Designing a minibinder against a NgoPII family endonuclease

An exposed β-strand beside a helix poses a mixed chemical problem. Its backbone is polar, its surroundings combine hydrophobic and charged side chains, and a binder must make up for the water it displaces from any polar group. The target here, a NgoPII family restriction endonuclease from Veillonella, presented such a site to a 67-residue minibinder. Nothing was assayed, and all structures and effects on binding were computed predictions.

Target sequence: MANTIQAIINLVSNPKLELVEYYNSRHRANSEGGSLEEYIKDLYAGTLYELDEEKRKKLINNVFSYIGNDSNPPDAMIRYGDAIEVKKIESSKADIQLNSSYPKCQIESTSSMISRACKDAEEGNWTKDLLYVVGQVKNKQLRSIFMVYGEDYAASDDTYLGVKQDIKKWIASMGELEFEETEELGRINMIDSLGITKLRVRGMWILQNPWKVFSYVTTLDTSKKFEFCAIINEMKYKSFPEHAELEHLVSSINTLEIQDIKIKNPNDSKLDIKAKMIRFYL

Starting binder sequence: MVIIKETKDTVTRTYIMGNDKYMLILEIETDKKTKRVTEANGEVFAKEGDKLRLIMIDDIEIIYLNN

Here is the predicted structure of the unmutated complex.
């Protein structure tokens, strides 16, 4: 069954760095972002080197219950598994703009942020852990990947909703602005003296680069051709049977390392979470 | 707090609000001749010690009413 540890095994066993050239030559993608998304899907489905396009599509469709191409999260859902959000950056330390939602620990089928197609992709009411995959592509080359689950990285929903409420209250309290609340953020009416202009306001959240967030446990070495990091809390890591195979590969892949670490709880930095850190480089 | 800056063609109002954790900066530019809003930008920051971290860009659409 496809999962994040199997995808990591596939990556470290047969890495591909020339993503744009590779996917363009196979007529699958011609942009850095599109190539990264195709790469992640191929890693999960084990189809990176599948030459038969129809067979590749069938294997991908067996692995993924949903593949999104719009601004709604997630970018993909593993059938009976995790949700995945793929973000492409160019600069190694760039922060990430989230177009459609605040940072999430999980995606729920009842969420108003997901498409109808996403909700209907699996039966019943479901909840999926959300994996963020941040890939650096520069000059058509994959330079780094960081994988981290929202439950180990994002704050609780209440934190983000509280900020949203604070913003609404501040705009309303200015007295000179006529503010009307909406689901996004709101509207500022009567911005001009004649009342002929409204401002529609919505929030586009900024997610701090995980290489920066986790700099107290690891650093990006820009002298390497490629750097990989995954941080996965211990319970989630051990939930994947394939962790044993990955651990075995450490003995045969010199540049692969798995460490026991403690990370700060994203909701209370005084608390620790036990986690595994997987590092790989070329 | 409101900061007003003028050029020969525009008036820009910058609204700054916050608490001990967060800060909003909302900037609205108006053309002096037409009196219409020509640009609006918003940013929200988290206060982390003596540093500010950008946590939201307020995407603002300008809607002109037909009356």
């Amino acid at each position: 069954m496809a999962n994040t540890i199997q995808a990591i095994i596939n990556l470290v066993s047969n890495p591909k760095l020339e993503l744009v050239e590779y996917y363009n030559s196979r007529h699958r993608a011609n942009s850095e972002g599109g190539s990264l998304e195709e790469y992640i899907k191929d890693l999960y489905a084990g189809t990176l080197y599948e030459l038969d396009e129809e067979k590749r599509k069938k294997l991908i469709n067996n692995v993924f219950s949903y593949i999104g191409n719009d601004s709604n999260p997630p970018d993909a859902m593993i059938r009976y598994g995790d949700a995945i959000e793929v973000k492409k950056i160019e600069s190694s330390k760039a922060d990430i703009q989230l177009n459609s939602s605040y940072p999430k620990c999980q995606i729920e089928s009842t969420s108003s942020m997901i498409s109808r197609a996403c909700k209907d992709a699996e039966e019943g009411n479901w909840t999926k852990d959300l994996l963020y995959v941040v890939g650096q592509v520069k000059n058509k080359q994959l330079r780094s990947i960081f994988m981290v689950y929202g439950e180990d990285y994002a704050a609780s929903d209440d934190t983000y909703l509280g900020v949203k409420q604070d913003i609404k209250k501040w705009i309303a309290s200015m007295g000179e602005l006529e503010f009307e609340e909406t689901e996004e953020l709101g509207r500022i009416n009567m911005i001009d003296s004649l009342g002929i202009t409204k401002l529609r306001v919505r929030g586009m959240w900024i997610l701090q680069n995980p290489w920066k967030v986790f700099s107290y446990v690891t650093t990006l070495d820009t002298s390497k051709k490629f750097e990989f990091c995954a941080i996965i809390n211990e319970m989630k890591y051990k939930s994947f049977p394939e962790h044993a195979e990955l651990e075995h590969l450490v003995s045969s892949i010199n540049t692969l390392e798995i460490q026991d670490i403690k990370i700060k709880n994203p909701n209370d930095s005084k608390l620790d979470i036990k986690a595994k850190m997987i590092r790989f480089y070329l | 707090m409101v900061i007003i800056k003028e050029t020969k063609d525009t008036v820009t109002r910058t609204y700054i609000m916050g608490n001990d954790k967060y800060m909003l900066i909302l900037e609205i530019e108006t053309d002096k001749k037409t009196k219409r809003v020509t640009e609006a930008n918003g940013e929200v920051f988290a206060k982390e010690g003596d540093k500010l971290r950008l946590i939201m860009i307020d995407d603002i659409e300008i809607i002109y009413l037909n009356n």

In the starting model, the binder's fifth strand and the loop after it formed backbone hydrogen bonds along the target from I196 to I206. Other binder strands covered the target helix bearing V163, I167 and W170. Below, residues numbered up to 67 belong to the binder and higher numbers to the target. Each variant was made from the best design so far and compared with it.

The first edit, R53L, replaced a fifth-strand arginine that only grazed target Q208. The variant ranked worse and was dropped. The leucine brushed target I206, and the binder shifted, losing the backbone hydrogen bond from I55 to I206 and the contact of M56 with I167. These losses may have outweighed new polar contacts with target E176 and D166.

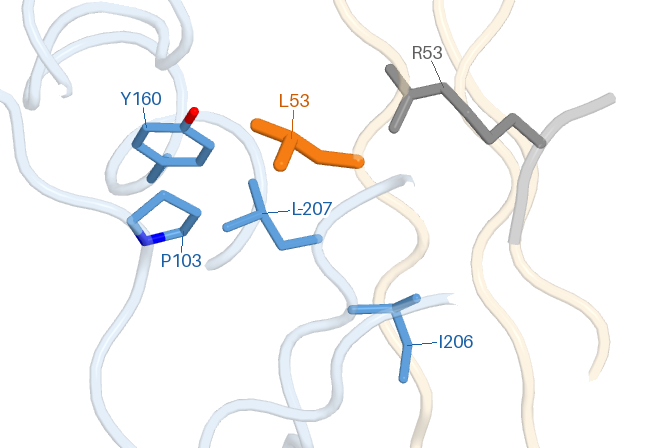
R53L near target Y160, I206 and L207, with the old binder laid onto the new pose, the old side chain gray, the new one orange and target residues blue. Here and below, any dashes link polar atoms that lie close in one sampled model; only those that persist from model to model count as bonds in the text.

D59I changed a fifth-strand aspartate that lay against target R202, forming both a salt bridge and a backbone hydrogen bond with it. This variant ranked better, and the edit was carried forward. Isoleucine retained only the backbone bond, while binder L26 gained contact with target M174. Since β-branched residues favor strands much more than aspartate does, a steadier strand may have been worth more than the salt bridge.

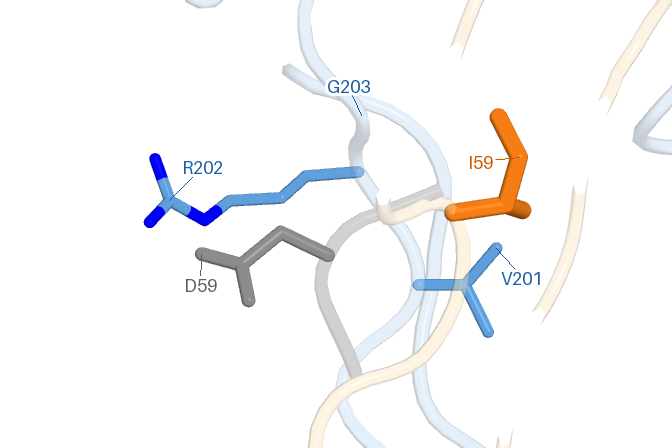
D59I beside target V201, R202 and G203, with the old binder laid onto the new pose.

M17E/L54K altered a second-strand methionine touching target W170 and M174 and a fifth-strand leucine resting on target I206. The pair ranked higher and joined D59I in the best design so far. E17 still touched W170, K54 scarcely reached I206, and binder Y15 gained a hydrogen bond to E176 and contact with L177. Better seating of Y15 may have helped, but neither edit could be credited separately.

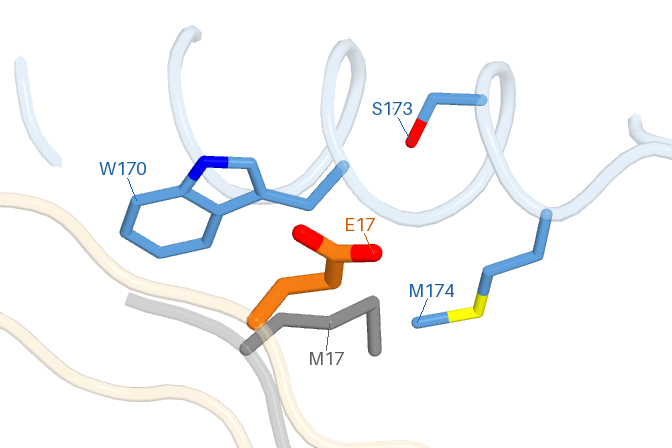
M17E with target W170, S173 and M174.

In D9N/M56P, the loop aspartate had no lasting target contact, whereas the fifth-strand methionine lay against target G203 and W205. The variant ranked far worse. The backbone bond to target I206 moved from binder I55 to P56, and D58 paired with M204, suggesting a slip in strand register. Proline, which lacks an amide hydrogen, was the likelier cause.

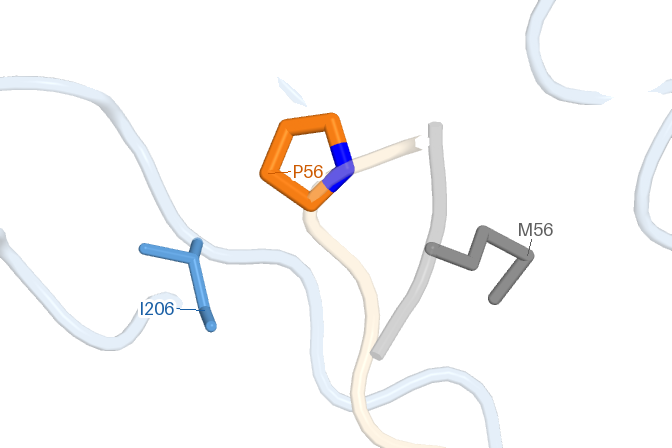
M56P and target I206, with the old binder laid onto the new pose.

L24P replaced a third-strand leucine that contacted W170 and I171 on the target helix. It ranked far lower. Proline kept W170 but lost I171, and binder Y15 lost its hydrogen bond to E176. The edit probably both removed hydrophobic contact and distorted the sheet facing the helix.

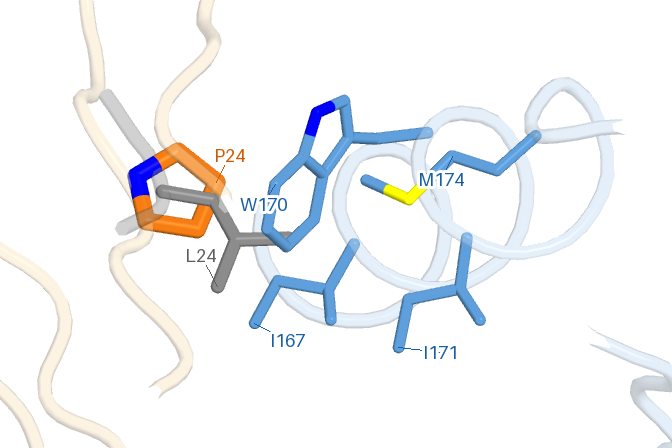
L24P facing target I167, W170, I171 and M174.

M56P/L65E again changed the methionine beside target G203 and W205, along with a loop leucine that touched I196 and K198 and bonded to the I196 backbone. The result ranked far worse. E65 kept that bond and formed a salt bridge with K198, but P56 again took over the pairing with I206. The recurring slip pointed to proline, although M56P was not tested alone.

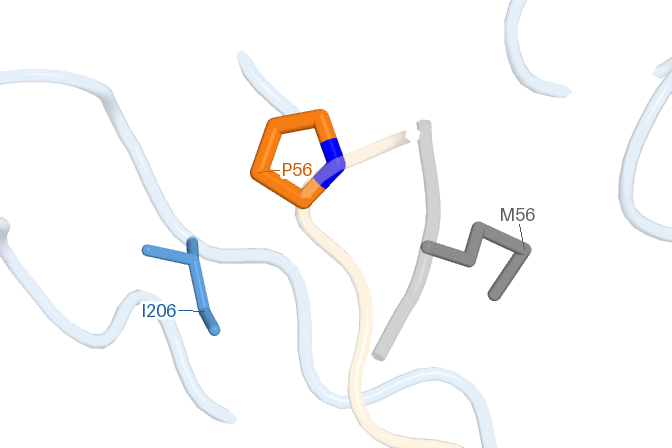
M56P from the M56P/L65E variant near target I206, with the old binder laid onto the new pose.

K54Q/I60M edited two fifth-strand residues, a lysine at the margin of target I206 and an isoleucine against V201. This variant ranked about the same and was not adopted. Q54 remained marginal, and M60 contacted L199 instead of V201, apparently an even exchange of hydrophobic partners.

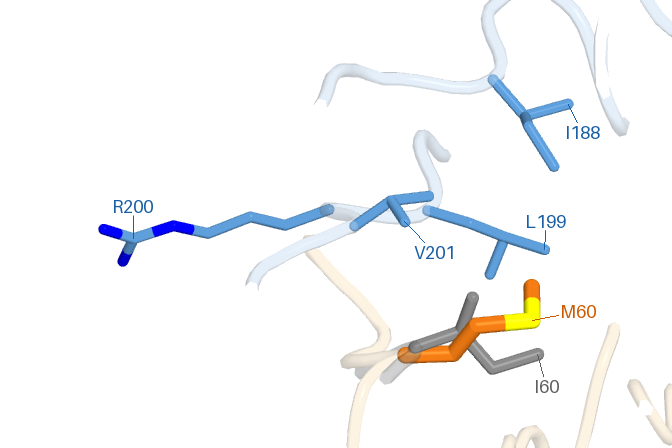
I60M among target I188, L199, R200 and V201.

Y15D/E61S replaced the second-strand tyrosine, which touched target M174, E176 and L177 and hydrogen-bonded to E176, and a fifth-strand glutamate paired with the R200 backbone. The variant ranked far lower. It could not be placed reliably on the target, so its contacts could not be interpreted. Exchanging an aromatic ring for a negative charge near E176 was a plausible cost, though serine may also have weakened the strand.

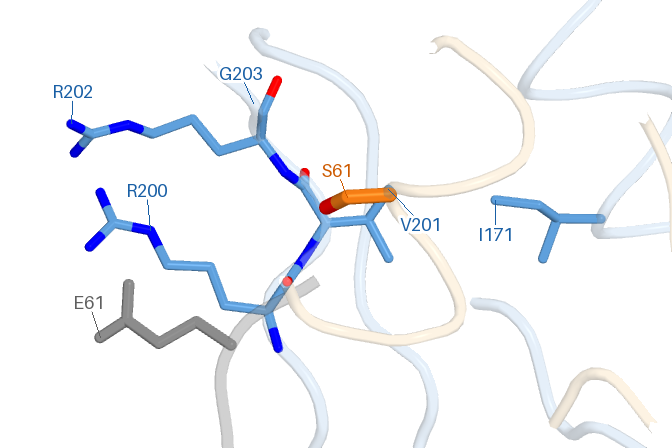
E61S near target R200, V201 and R202, with the variant laid onto the earlier design's pose.

Y22M/E61I changed a third-strand tyrosine lying against target V163 and W170, together with the same glutamate opposite R200. This pair ranked far worse. M22 kept both helix contacts, but I61 touched L199 and lost the R200 backbone bond, while binder M56 now bonded to I206. The strand pairing seemed disturbed despite isoleucine's preference for strands, although either edit could have been responsible.

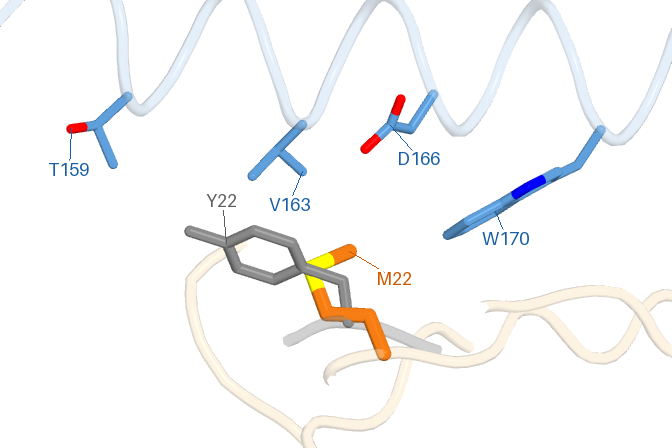
Y22M with target T159, V163, D166 and W170.

E17A/L65V shortened the glutamate touching target W170 and the leucine touching I196 and K198. It ranked about level with the best design so far, which was retained. Both new residues preserved their predecessors' contacts, suggesting that neither position needed a long side chain.

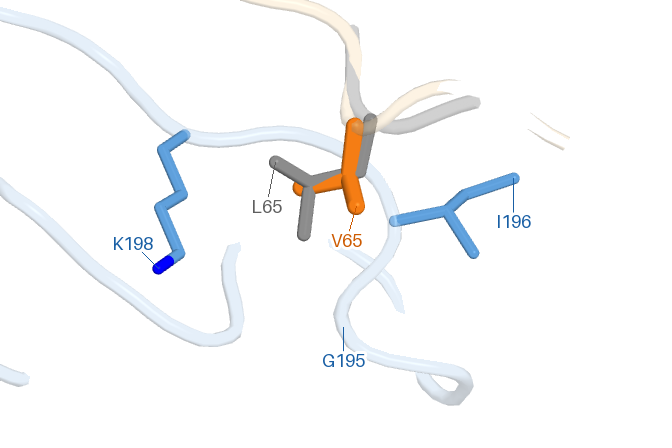
L65V beside target G195, I196 and K198.

Y15A removed the ring that spanned target M174, E176 and L177. The variant ranked lower. Alanine reached only M174 and could not form the hydrogen bond to E176. As a single edit, it indicated that the tyrosine's reach across this target loop contributed to predicted binding.

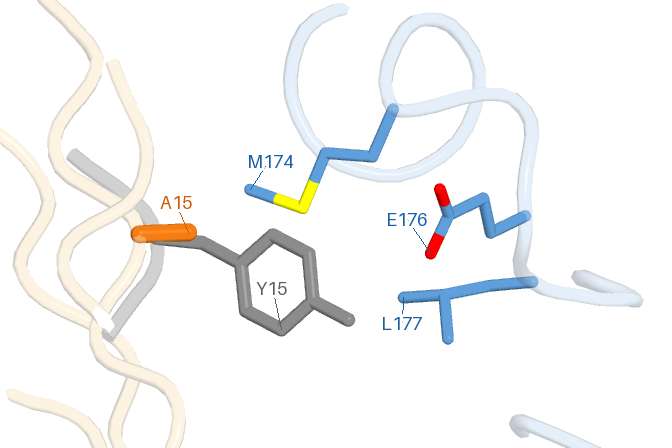
Y15A with target M174, E176 and L177.

I63A trimmed a fifth-strand isoleucine that touched target R200 and paired with the K198 backbone. The ranking was essentially unchanged, and the edit was not kept. Alanine held the backbone bond, while binder E61 picked up contact with R200. The main chain therefore seemed to matter more here than the side chain.

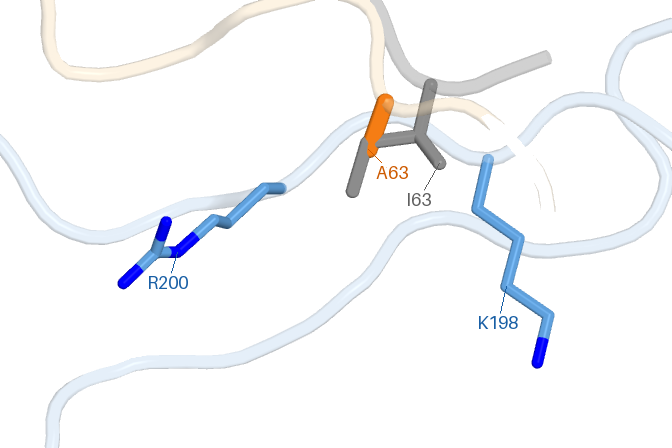
I63A next to target K198 and R200.

I55Y replaced a fifth-strand isoleucine that contacted target V163 and bonded to the I206 backbone. It ranked worse. Tyrosine preserved both interactions and also reached W205, so the contacts did not explain the result.

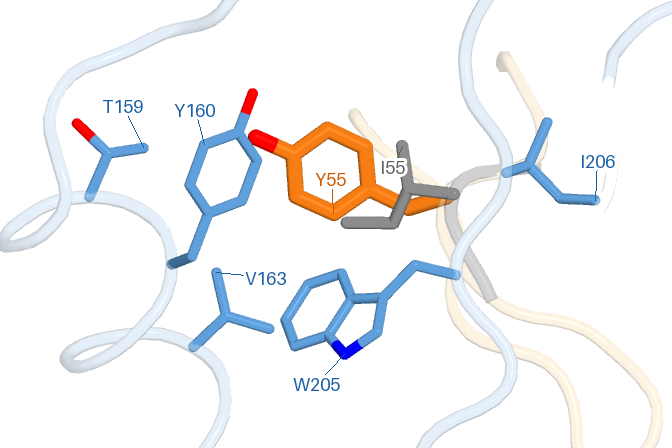
I55Y among target Y160, V163, W205 and I206.

M23G/I59F changed a third-strand methionine with no persistent target contact and the isoleucine paired with target R202. The variant ranked far lower. G23 lightly brushed W170, and F59 kept the backbone bond while adding contacts with V201 and R202. Glycine may have loosened the sheet, or phenylalanine may have suited the strand less well than isoleucine; the two effects could not be separated.

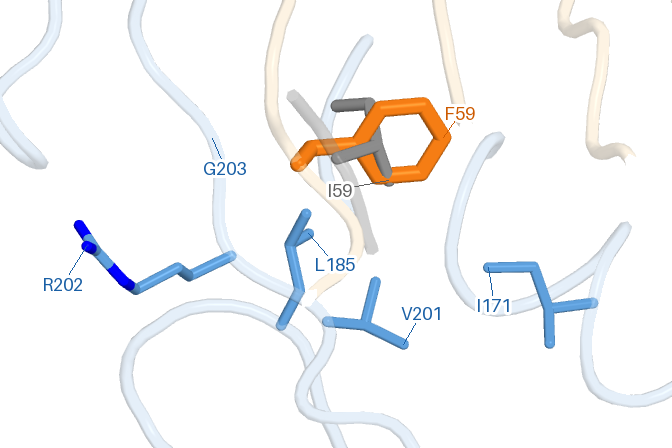
I59F with target I171, L185, V201 and R202.

E29I/D58L replaced two acidic residues, a third-strand glutamate without a regular target partner and a fifth-strand aspartate that skimmed target G203 and M204. The variant ranked better, and both edits were kept. I29 also made no lasting contact, but L58 settled against V201, and neighboring I59 gained contacts with R202 and M204. Leucine probably suited this hydrophobic surface better than a carboxylate, and I29 may have steadied the sheet, but neither edit was isolated.

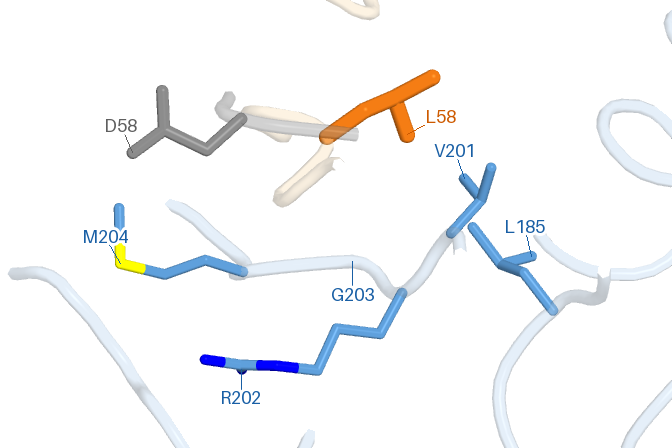
D58L with target L185, V201, G203 and M204.

That variant was the best design overall. It carried M17E/E29I/L54K/D58L/D59I, ranked far better than the start, and had a confidently predicted interface.

Final binder sequence: MVIIKETKDTVTRTYIEGNDKYMLILEIITDKKTKRVTEANGEVFAKEGDKLRKIMILIIEIIYLNN

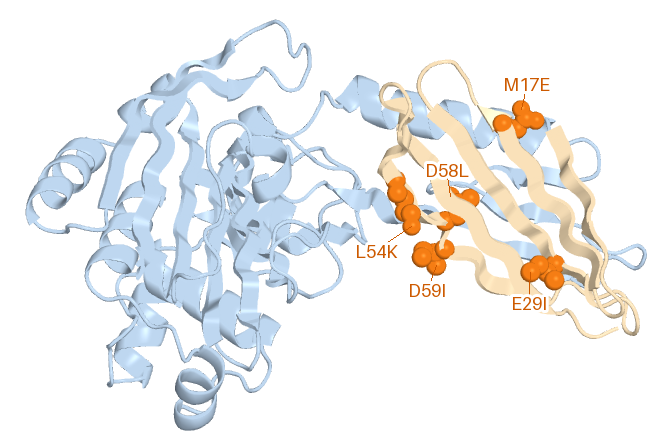
The final complex, with the target pale blue, the binder pale orange and side chains that differ from the start as orange spheres.

The predictions favored a binder strand held in register, with positions 55, 57, 59, 61, 63 and 65 bonded to the backbones of target I206, M204, R202, R200, K198 and I196, respectively. They favored aliphatic side chains along its middle: isoleucine at 55 and 59, methionine at 56, leucine at 58, and isoleucine or methionine at 60. Over the target helix and adjoining loop, the preferred design kept binder Y15, Y22 and L24, and it retained E61 opposite target R200. Positions 17, 63 and 65 tolerated smaller residues, and position 54 accepted polar ones.

The predictions disfavored proline in the contacting strands, loss of the ring at 15, leucine at 53 and tyrosine at 55. Paired edits also counseled caution about replacing Y22 or E61, or introducing glycine at 23 or phenylalanine at 59. Overall, they favored preserving the strand pairing and the cover over the helix above simply adding side-chain contacts or salt bridges.